# Nanobody edits against a BrnT family toxin

Target, a bacterial BrnT family toxin: MKIEKVVIPAGIENKIESKHNVRVNEIRQALINEPRIRFAEKGNVKGNDVYVAFGRTFGGRYLSVFFVYKPENKTGIVISARDMTKKERKAYGKK

Starting nanobody, numbered sequentially along the chain: DVQLVESGGGLVQPGGSLRLSCAASESNFARHHMAWYRQGPGEQRELVAVIWTSGVTDYADSVKGRFTISRDNAKNMVYLLMSNLRPEDTAVYYCNRGNRRPWGQGTQVTVSS

The predicted pose of the binder on its target:
Amino acid sequence: MKIEKVVIPAGIENKIESKHNVRVNEIRQALINEPRIRFAEKGNVKGNDVYVAFGRTFGGRYLSVFFVYKPENKTGIVISARDMTKKERKAYGKK
Amino acid sequence: DVQLVESGGGLVQPGGSLRLSCAASESNFARHHMAWYRQGPGEQRELVAVIWTSGVTDYADSVKGRFTISRDNAKNMVYLLMSNLRPEDTAVYYCNRGNRRPWGQGTQVTVSS
């Protein structure tokens, strides 16, 4: 999966920042910086499936970013983001 | 496949400036994000700057405020304007499409008094 554009709706941006103290630039960075992308949840409508990207910000913060992928223009539409859990960080580091 | 040619490196004094260029041979250049990476002596290659297809940019904290990434989609070119250079910026600089093979030869930047 290649992500060429990131869309973070303003309502989602505000919620993520207030709830998880994750900034928009950190979300974009996690999606480009060595991301490991997994299928997370089937959507109710075709093209609404949810994926998670496990990635690091340029400052080294470990994030889990949840998004809907639109393959026609390779766009990730962000729906949530948070710090990785300890289990997720351990799995991400194993290579 | 894709060929990437970096240029514009050189020897510069601390506080100096350089403009790096990256020529890409891909016909769909405008549909891809582009990034600059660097690899210092004995170090792993690190991501320095990204320009997304939307034009949004992201920078490593170590270079924010000093480096500017830009692109010219008509010419299939990516640039990195580096200002207020420091010895720790010494590295081989590479452009790439998200850490993908093949890598170009890179361009050496050396910051030394």

All structures were computed, so every binding effect below is a prediction rather than a measurement.

## Tryptophan 52 to arginine

The mutant changed tryptophan 52 to arginine; predicted target binding was greatly diminished. In the parent, this CDR2 tryptophan lay against target Ile3, Glu4, Val6, Arg28 and Ile32. The mutant could not be placed reliably. Arginine probably replaced the broad ring poorly, and would bring positive charge near target Arg28.

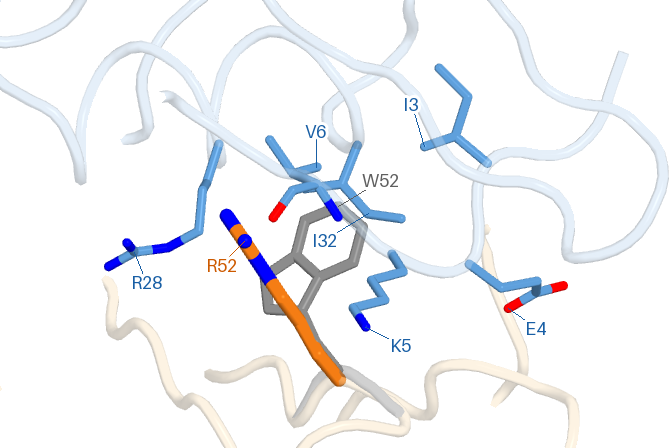
Tryptophan 52 (gray) to arginine (orange), overlaid on the parent's pose, with target Ile3, Glu4, Val6, Arg28 and Ile32 in blue. Each close-up shows one of several predicted models, with close polar atoms joined by dashes; the text follows the consensus of the predictions, so the two can differ.

## Tyrosine 59 to alanine

For the tyrosine 59 to alanine mutant, the computed strength of binding shrank sharply. Tyr59, in CDR2, had only grazed target Gln29 and Phe58, so its contacts did not explain why no dependable pose remained.

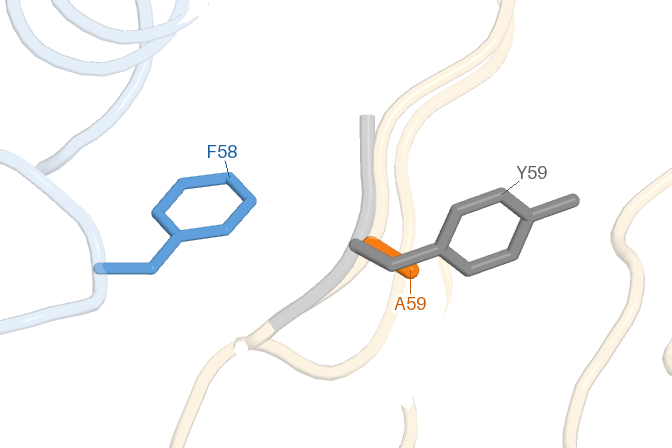
Tyrosine 59 to alanine, overlaid on the parent's pose, beside target Phe58.

## Tryptophan 52 to tyrosine, arginine 97 to glycine

Binding-wise, the Tyr52/Gly97 mutant was predicted to be severely impaired, and its placement was uncertain. Tyrosine may have covered less of the target patch around Val6 and Ile32. Arg97 had only brushed target Lys2, but glycine could also have loosened CDR3.

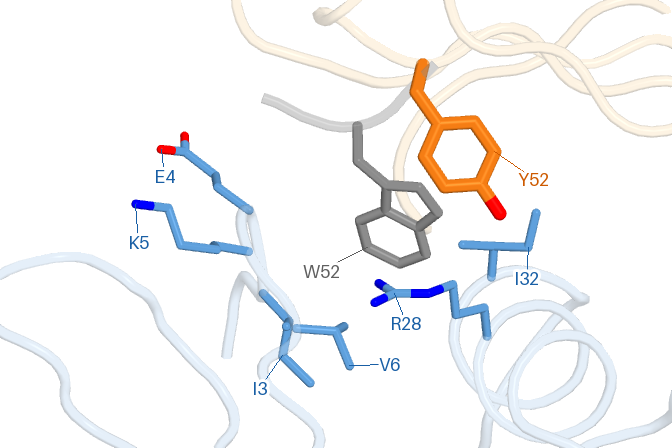
Tryptophan 52 to tyrosine, among target Ile3, Glu4, Val6, Arg28 and Ile32.

## Valine 56 to tryptophan, aspartate 58 to phenylalanine

This mutant put Trp56 and Phe58 into CDR2; modelled target binding fell steeply. Both original residues had rested on target Arg28, with Asp58 forming a salt bridge to it and also touching target Gln29 and Phe58. No convincing complex emerged, perhaps because the bulky rings crowded the site and the charge pair was gone.

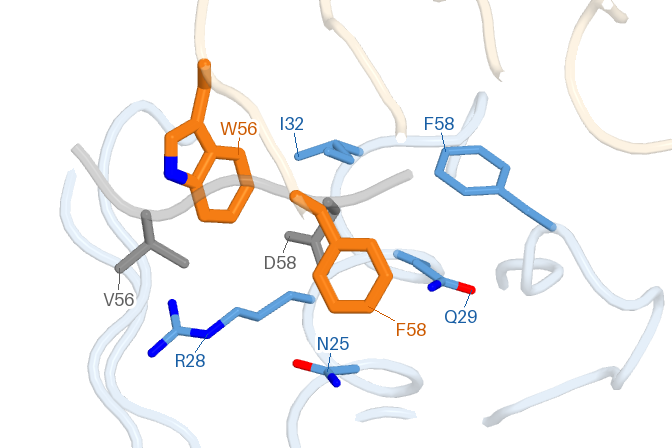
Valine 56 to tryptophan and aspartate 58 to phenylalanine, near target Arg28, Gln29 and Phe58.

## Valine 56 to alanine, arginine 100 to leucine

For the Ala56/Leu100 mutant, predicted binding strength dropped far below the parent's, leaving no reliable pose. Leucine removed a CDR3 positive charge close to target Lys2, which might seem helpful. Lost packing on Lys2, or between position 56 and target Arg28, may have outweighed that.

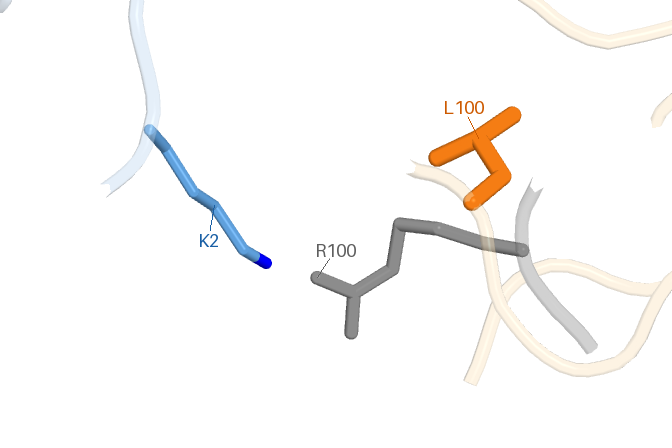
Arginine 100 to leucine, beside target Lys2.

## Aspartate 58 to glycine

In computed binding, the aspartate 58 to glycine mutant was badly impaired, with no settled placement. Glycine removed the side chain that paired with target Arg28 and lay against target Gln29 and Phe58. Those contacts probably mattered, although added backbone flexibility could also have contributed.

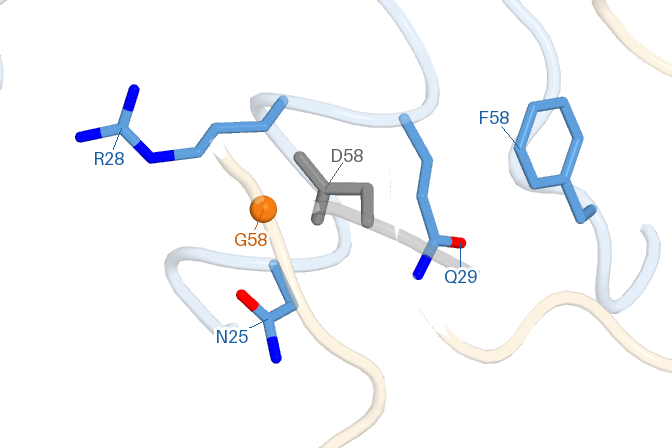
Aspartate 58 to glycine, with target Asn25, Arg28, Gln29 and Phe58.

## Arginine 31 to lysine, arginine 97 to tyrosine

The mutant carried Lys31 in CDR1 and Tyr97 in CDR3; expected target binding was much diminished. Arg31 had only skimmed target Glu4 and Glu72, as Arg97 had target Lys2. Such light contacts did not account for the loss of a credible pose.

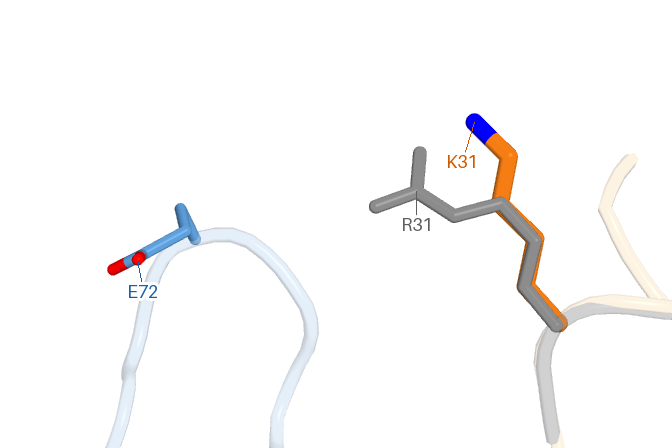
Arginine 31 to lysine, near target Glu72.

## Alanine 30 to serine, histidine 33 to phenylalanine

For the Ser30/Phe33 mutant, modelled binding strength shrank drastically, and the pose was uncertain. In the parent's CDR1, Ala30 made no consistent contact, whereas His33 touched target Ile32 and hydrogen-bonded to target Glu4 through both backbone and side chain. The larger ring at 33 was thus the likelier cause, though it was not isolated here.

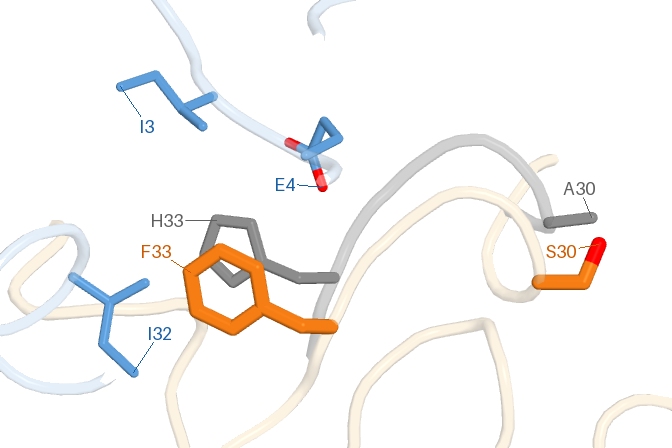
Alanine 30 to serine and histidine 33 to phenylalanine, with target Ile3, Glu4 and Ile32.

## Arginine 97 to proline, asparagine 99 to lysine

Binding-wise, the Pro97/Lys99 mutant was predicted to be improved. Asn99 had hardly reached target Glu34, but the longer, positive lysine lay against it and formed a salt bridge. Pro97, like the arginine, only grazed target Lys2. Binder Ser54 gained contact with target Lys5, and Arg101 replaced Arg100 as the like charge near Lys2. The salt bridge plausibly helped, as might a stiffer CDR3. This mutant became the parent.

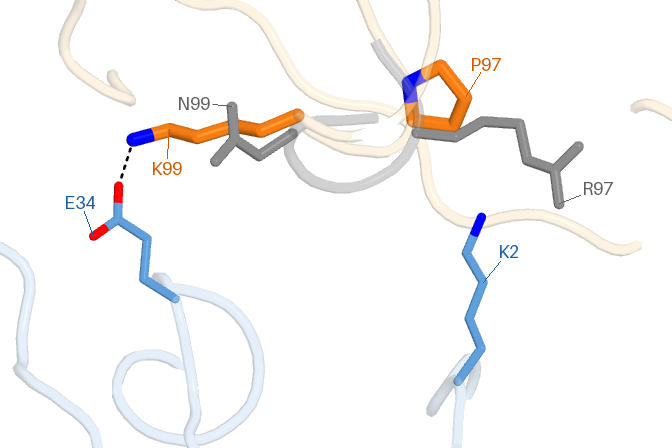
Arginine 97 to proline and asparagine 99 to lysine, with target Lys2 and Glu34.

## Arginine 31 to glutamate, serine 54 to aspartate

The mutant introduced Glu31 and Asp54; predicted target binding was enhanced. The contacts did not show why: position 31 still brushed target Glu4, and position 54 in CDR2 still rested on target Lys5. Negative charge near that lysine may have helped even without a salt bridge, but neither edit was tested alone. Both were carried forward.

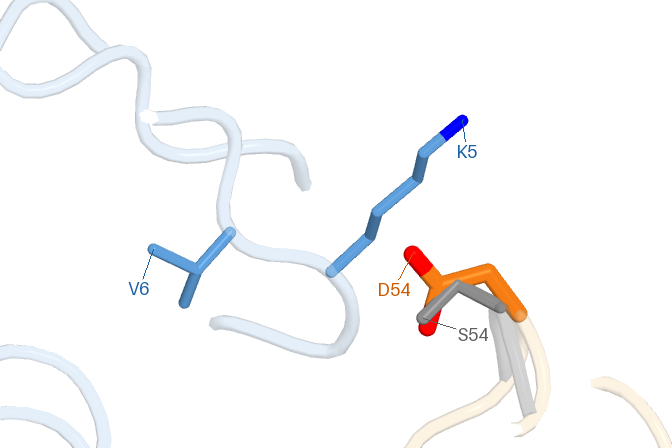
Serine 54 to aspartate, beside target Lys5 and Val6.

## Tyrosine 59 to serine, arginine 100 to isoleucine

For the Ser59/Ile100 mutant, the computed strength of binding shrank. Position 59 still skimmed target Gln29 and Phe58, and Ile100 grazed target Lys2 where Arg100 had no stable contact. The damage may have been indirect: binder Asp58 lost its packing and salt bridge with target Arg28 and hydrogen-bonded to Gln29 instead, while binder Val50 traded target Phe58 for Ile32.

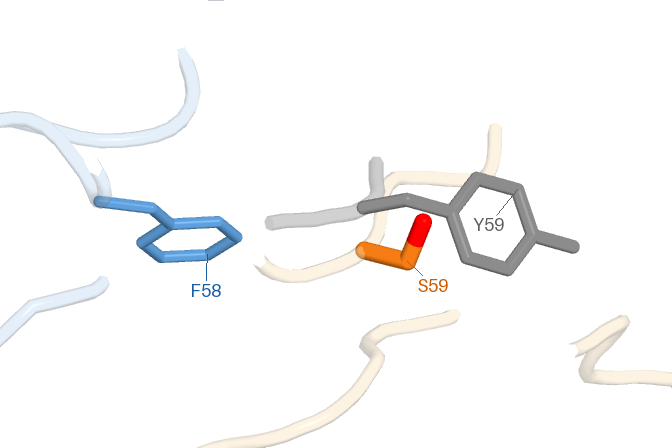
Tyrosine 59 to serine, near target Phe58.

## Histidine 32 to tyrosine, histidine 33 to phenylalanine

In modelled binding, the Tyr32/Phe33 mutant was heavily impaired. Both histidines' side-chain hydrogen bonds to target Glu4 disappeared, as did the backbone-to-backbone bond from binder Thr53. Binder Trp52 also lost target Ile3, and Asp58 its salt bridge. Gains that included a salt bridge from binder Arg100 to Glu4 apparently could not compensate.

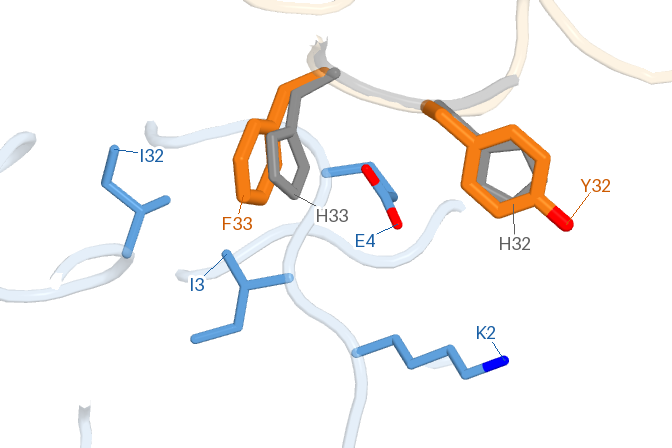
Histidine 32 to tyrosine and histidine 33 to phenylalanine, with target Lys2, Glu4 and Ile32.

## Arginine 100 to tyrosine

The mutant changed arginine 100 to tyrosine; predicted target binding was greatly reduced, with no trustworthy pose. Arg100 had no lasting target contact in this parent, so the contacts offered no explanation.

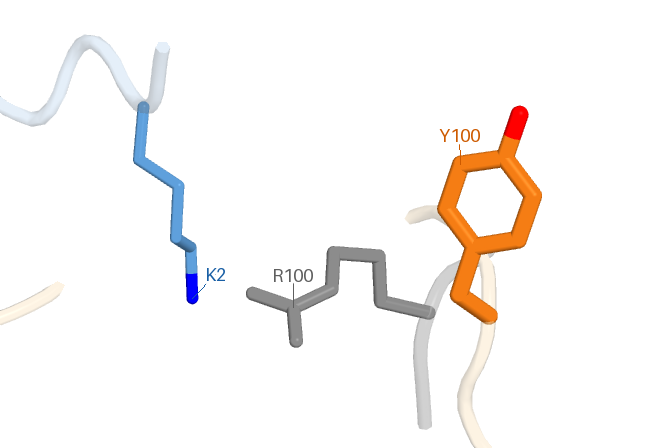
Arginine 100 to tyrosine, overlaid on the parent's pose, near target Lys2.

## Threonine 53 to glutamine

For the threonine 53 to glutamine mutant, expected binding strength fell sharply. Thr53, in CDR2, had sat against target Glu4 and bonded to its backbone through both main chain and side chain. The mutant found no dependable placement, probably because glutamine was too long to mimic threonine's hydroxyl.

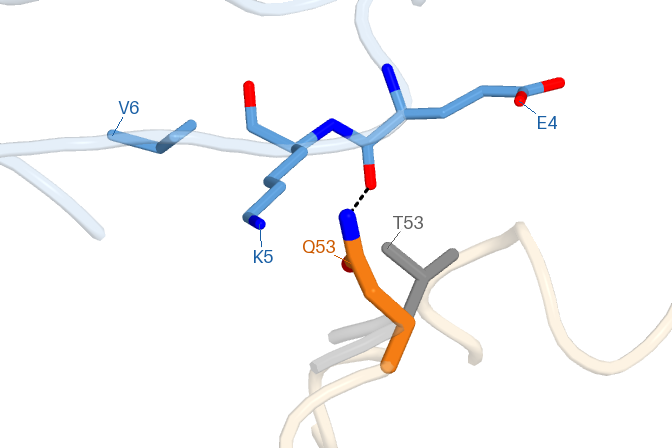
Threonine 53 to glutamine, beside target Glu4, Lys5 and Val6.

## Aspartate 58 to glutamate

Binding-wise, the aspartate 58 to glutamate mutant was predicted to be impaired. Glutamate kept contact with target Arg28, Gln29 and Phe58 and reached Asn25, but lost the Arg28 salt bridge. The charge pair seemed to need aspartate's shorter reach.

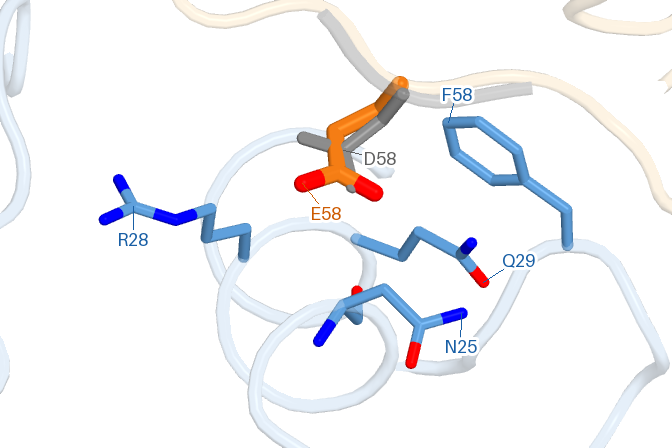
Aspartate 58 to glutamate, with target Asn25, Arg28, Gln29 and Phe58.

## Histidine 33 to asparagine, tryptophan 52 to tyrosine

The mutant combined Asn33 and Tyr52; computed target binding was strongly diminished. Asn33 kept the backbone bond to target Glu4 but not the side-chain bond, and Tyr52 held target Arg28 and Ile32 while losing Ile3, Glu4 and Val6. The nanobody shifted, bringing its framework Tyr37 and Leu47 onto target Asn33 and breaking Thr53's backbone pairing with Glu4. This fitted an anchoring role for Trp52 without isolating it.

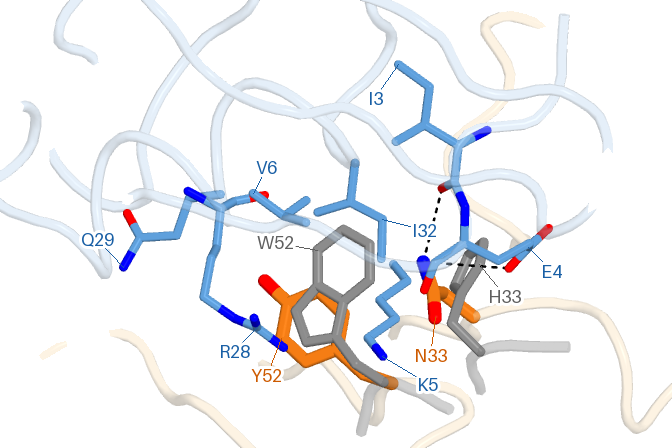
Histidine 33 to asparagine and tryptophan 52 to tyrosine, among target Ile3, Glu4, Val6, Arg28 and Ile32.

## Histidine 33 to leucine

For the histidine 33 to leucine mutant, the predicted strength of binding grew. Leucine gave up the side-chain hydrogen bond to target Glu4 but kept the backbone bond and the contact with target Ile32. Binder Leu47 and Val50 also closed onto Ile32, and Pro97 gained a backbone hydrogen bond to target Lys2. A snugger hydrophobic cluster probably outweighed the lost polar contact. This mutant became the parent.

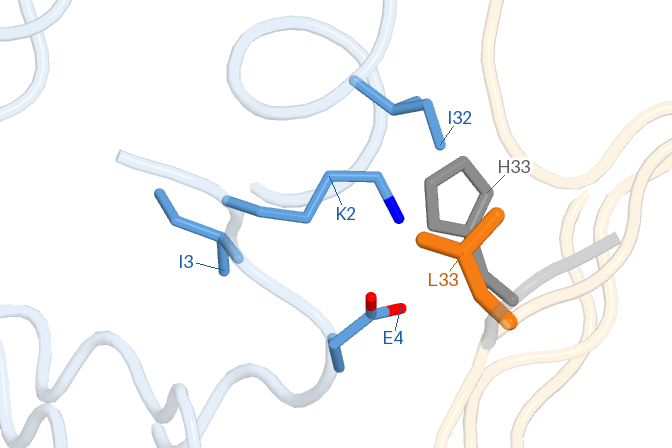
Histidine 33 to leucine, with target Lys2, Ile3, Glu4 and Ile32.

## Leucine 33 to phenylalanine

In modelled binding, the leucine 33 to phenylalanine mutant was impaired. The ring kept leucine's contacts and added packing against target Lys2 and Glu4. More contact was no advantage, perhaps because a rigid, bulky ring fitted poorly beside those charged residues.

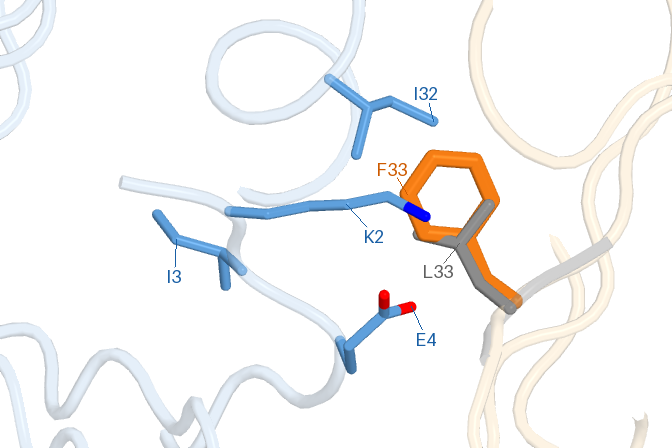
Leucine 33 to phenylalanine, with target Lys2, Ile3, Glu4 and Ile32.

## Final design and target preferences

The best design was the Leu33 mutant, which also carried Glu31, Asp54, Pro97 and Lys99. Its interface was modelled with confidence, and its predicted binding was far better than the starting nanobody's.

Final sequence: DVQLVESGGGLVQPGGSLRLSCAASESNFAEHLMAWYRQGPGEQRELVAVIWTDGVTDYADSVKGRFTISRDNAKNMVYLLMSNLRPEDTAVYYCNPGKRRPWGQGTQVTVSS

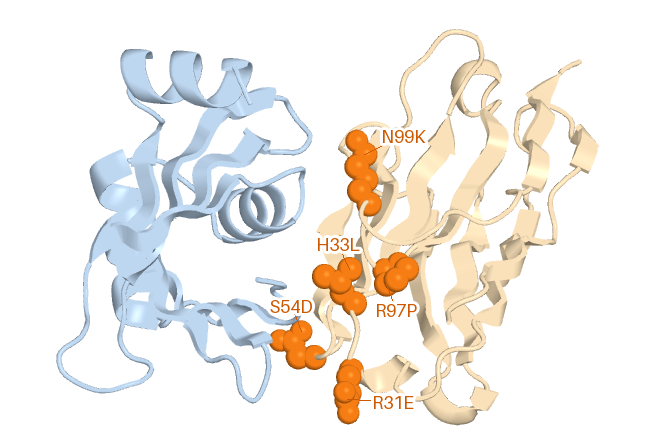
The final complex, with the target pale blue, the binder pale orange and side chains that differ from the start as orange spheres.

The predictions favored a hydrophobic core, with binder Trp52 spanning target Ile3, Val6, Arg28 and Ile32, and aliphatic Leu33, Leu47 and Val50 gathered around Ile32. Binder Leu47, Val50 and Ala60 also covered target Phe58. Around this core, they favored precisely placed polar groups: His32, Thr53 and the backbone at 33 bonding to target Glu4, and a short acid at 58 pairing with target Arg28 beside binder Val56. Lysine at 99 facing target Glu34 and aspartate at 54 facing target Lys5 were favored alongside Pro97 and Glu31, respectively.

The predictions disfavored replacing Trp52, lengthening Thr53, lengthening or removing the acid at 58, and phenylalanine at 33. Every mutant that altered Tyr59 or Arg100 also fared worse in the models, so light contact did not mark a position as free to edit.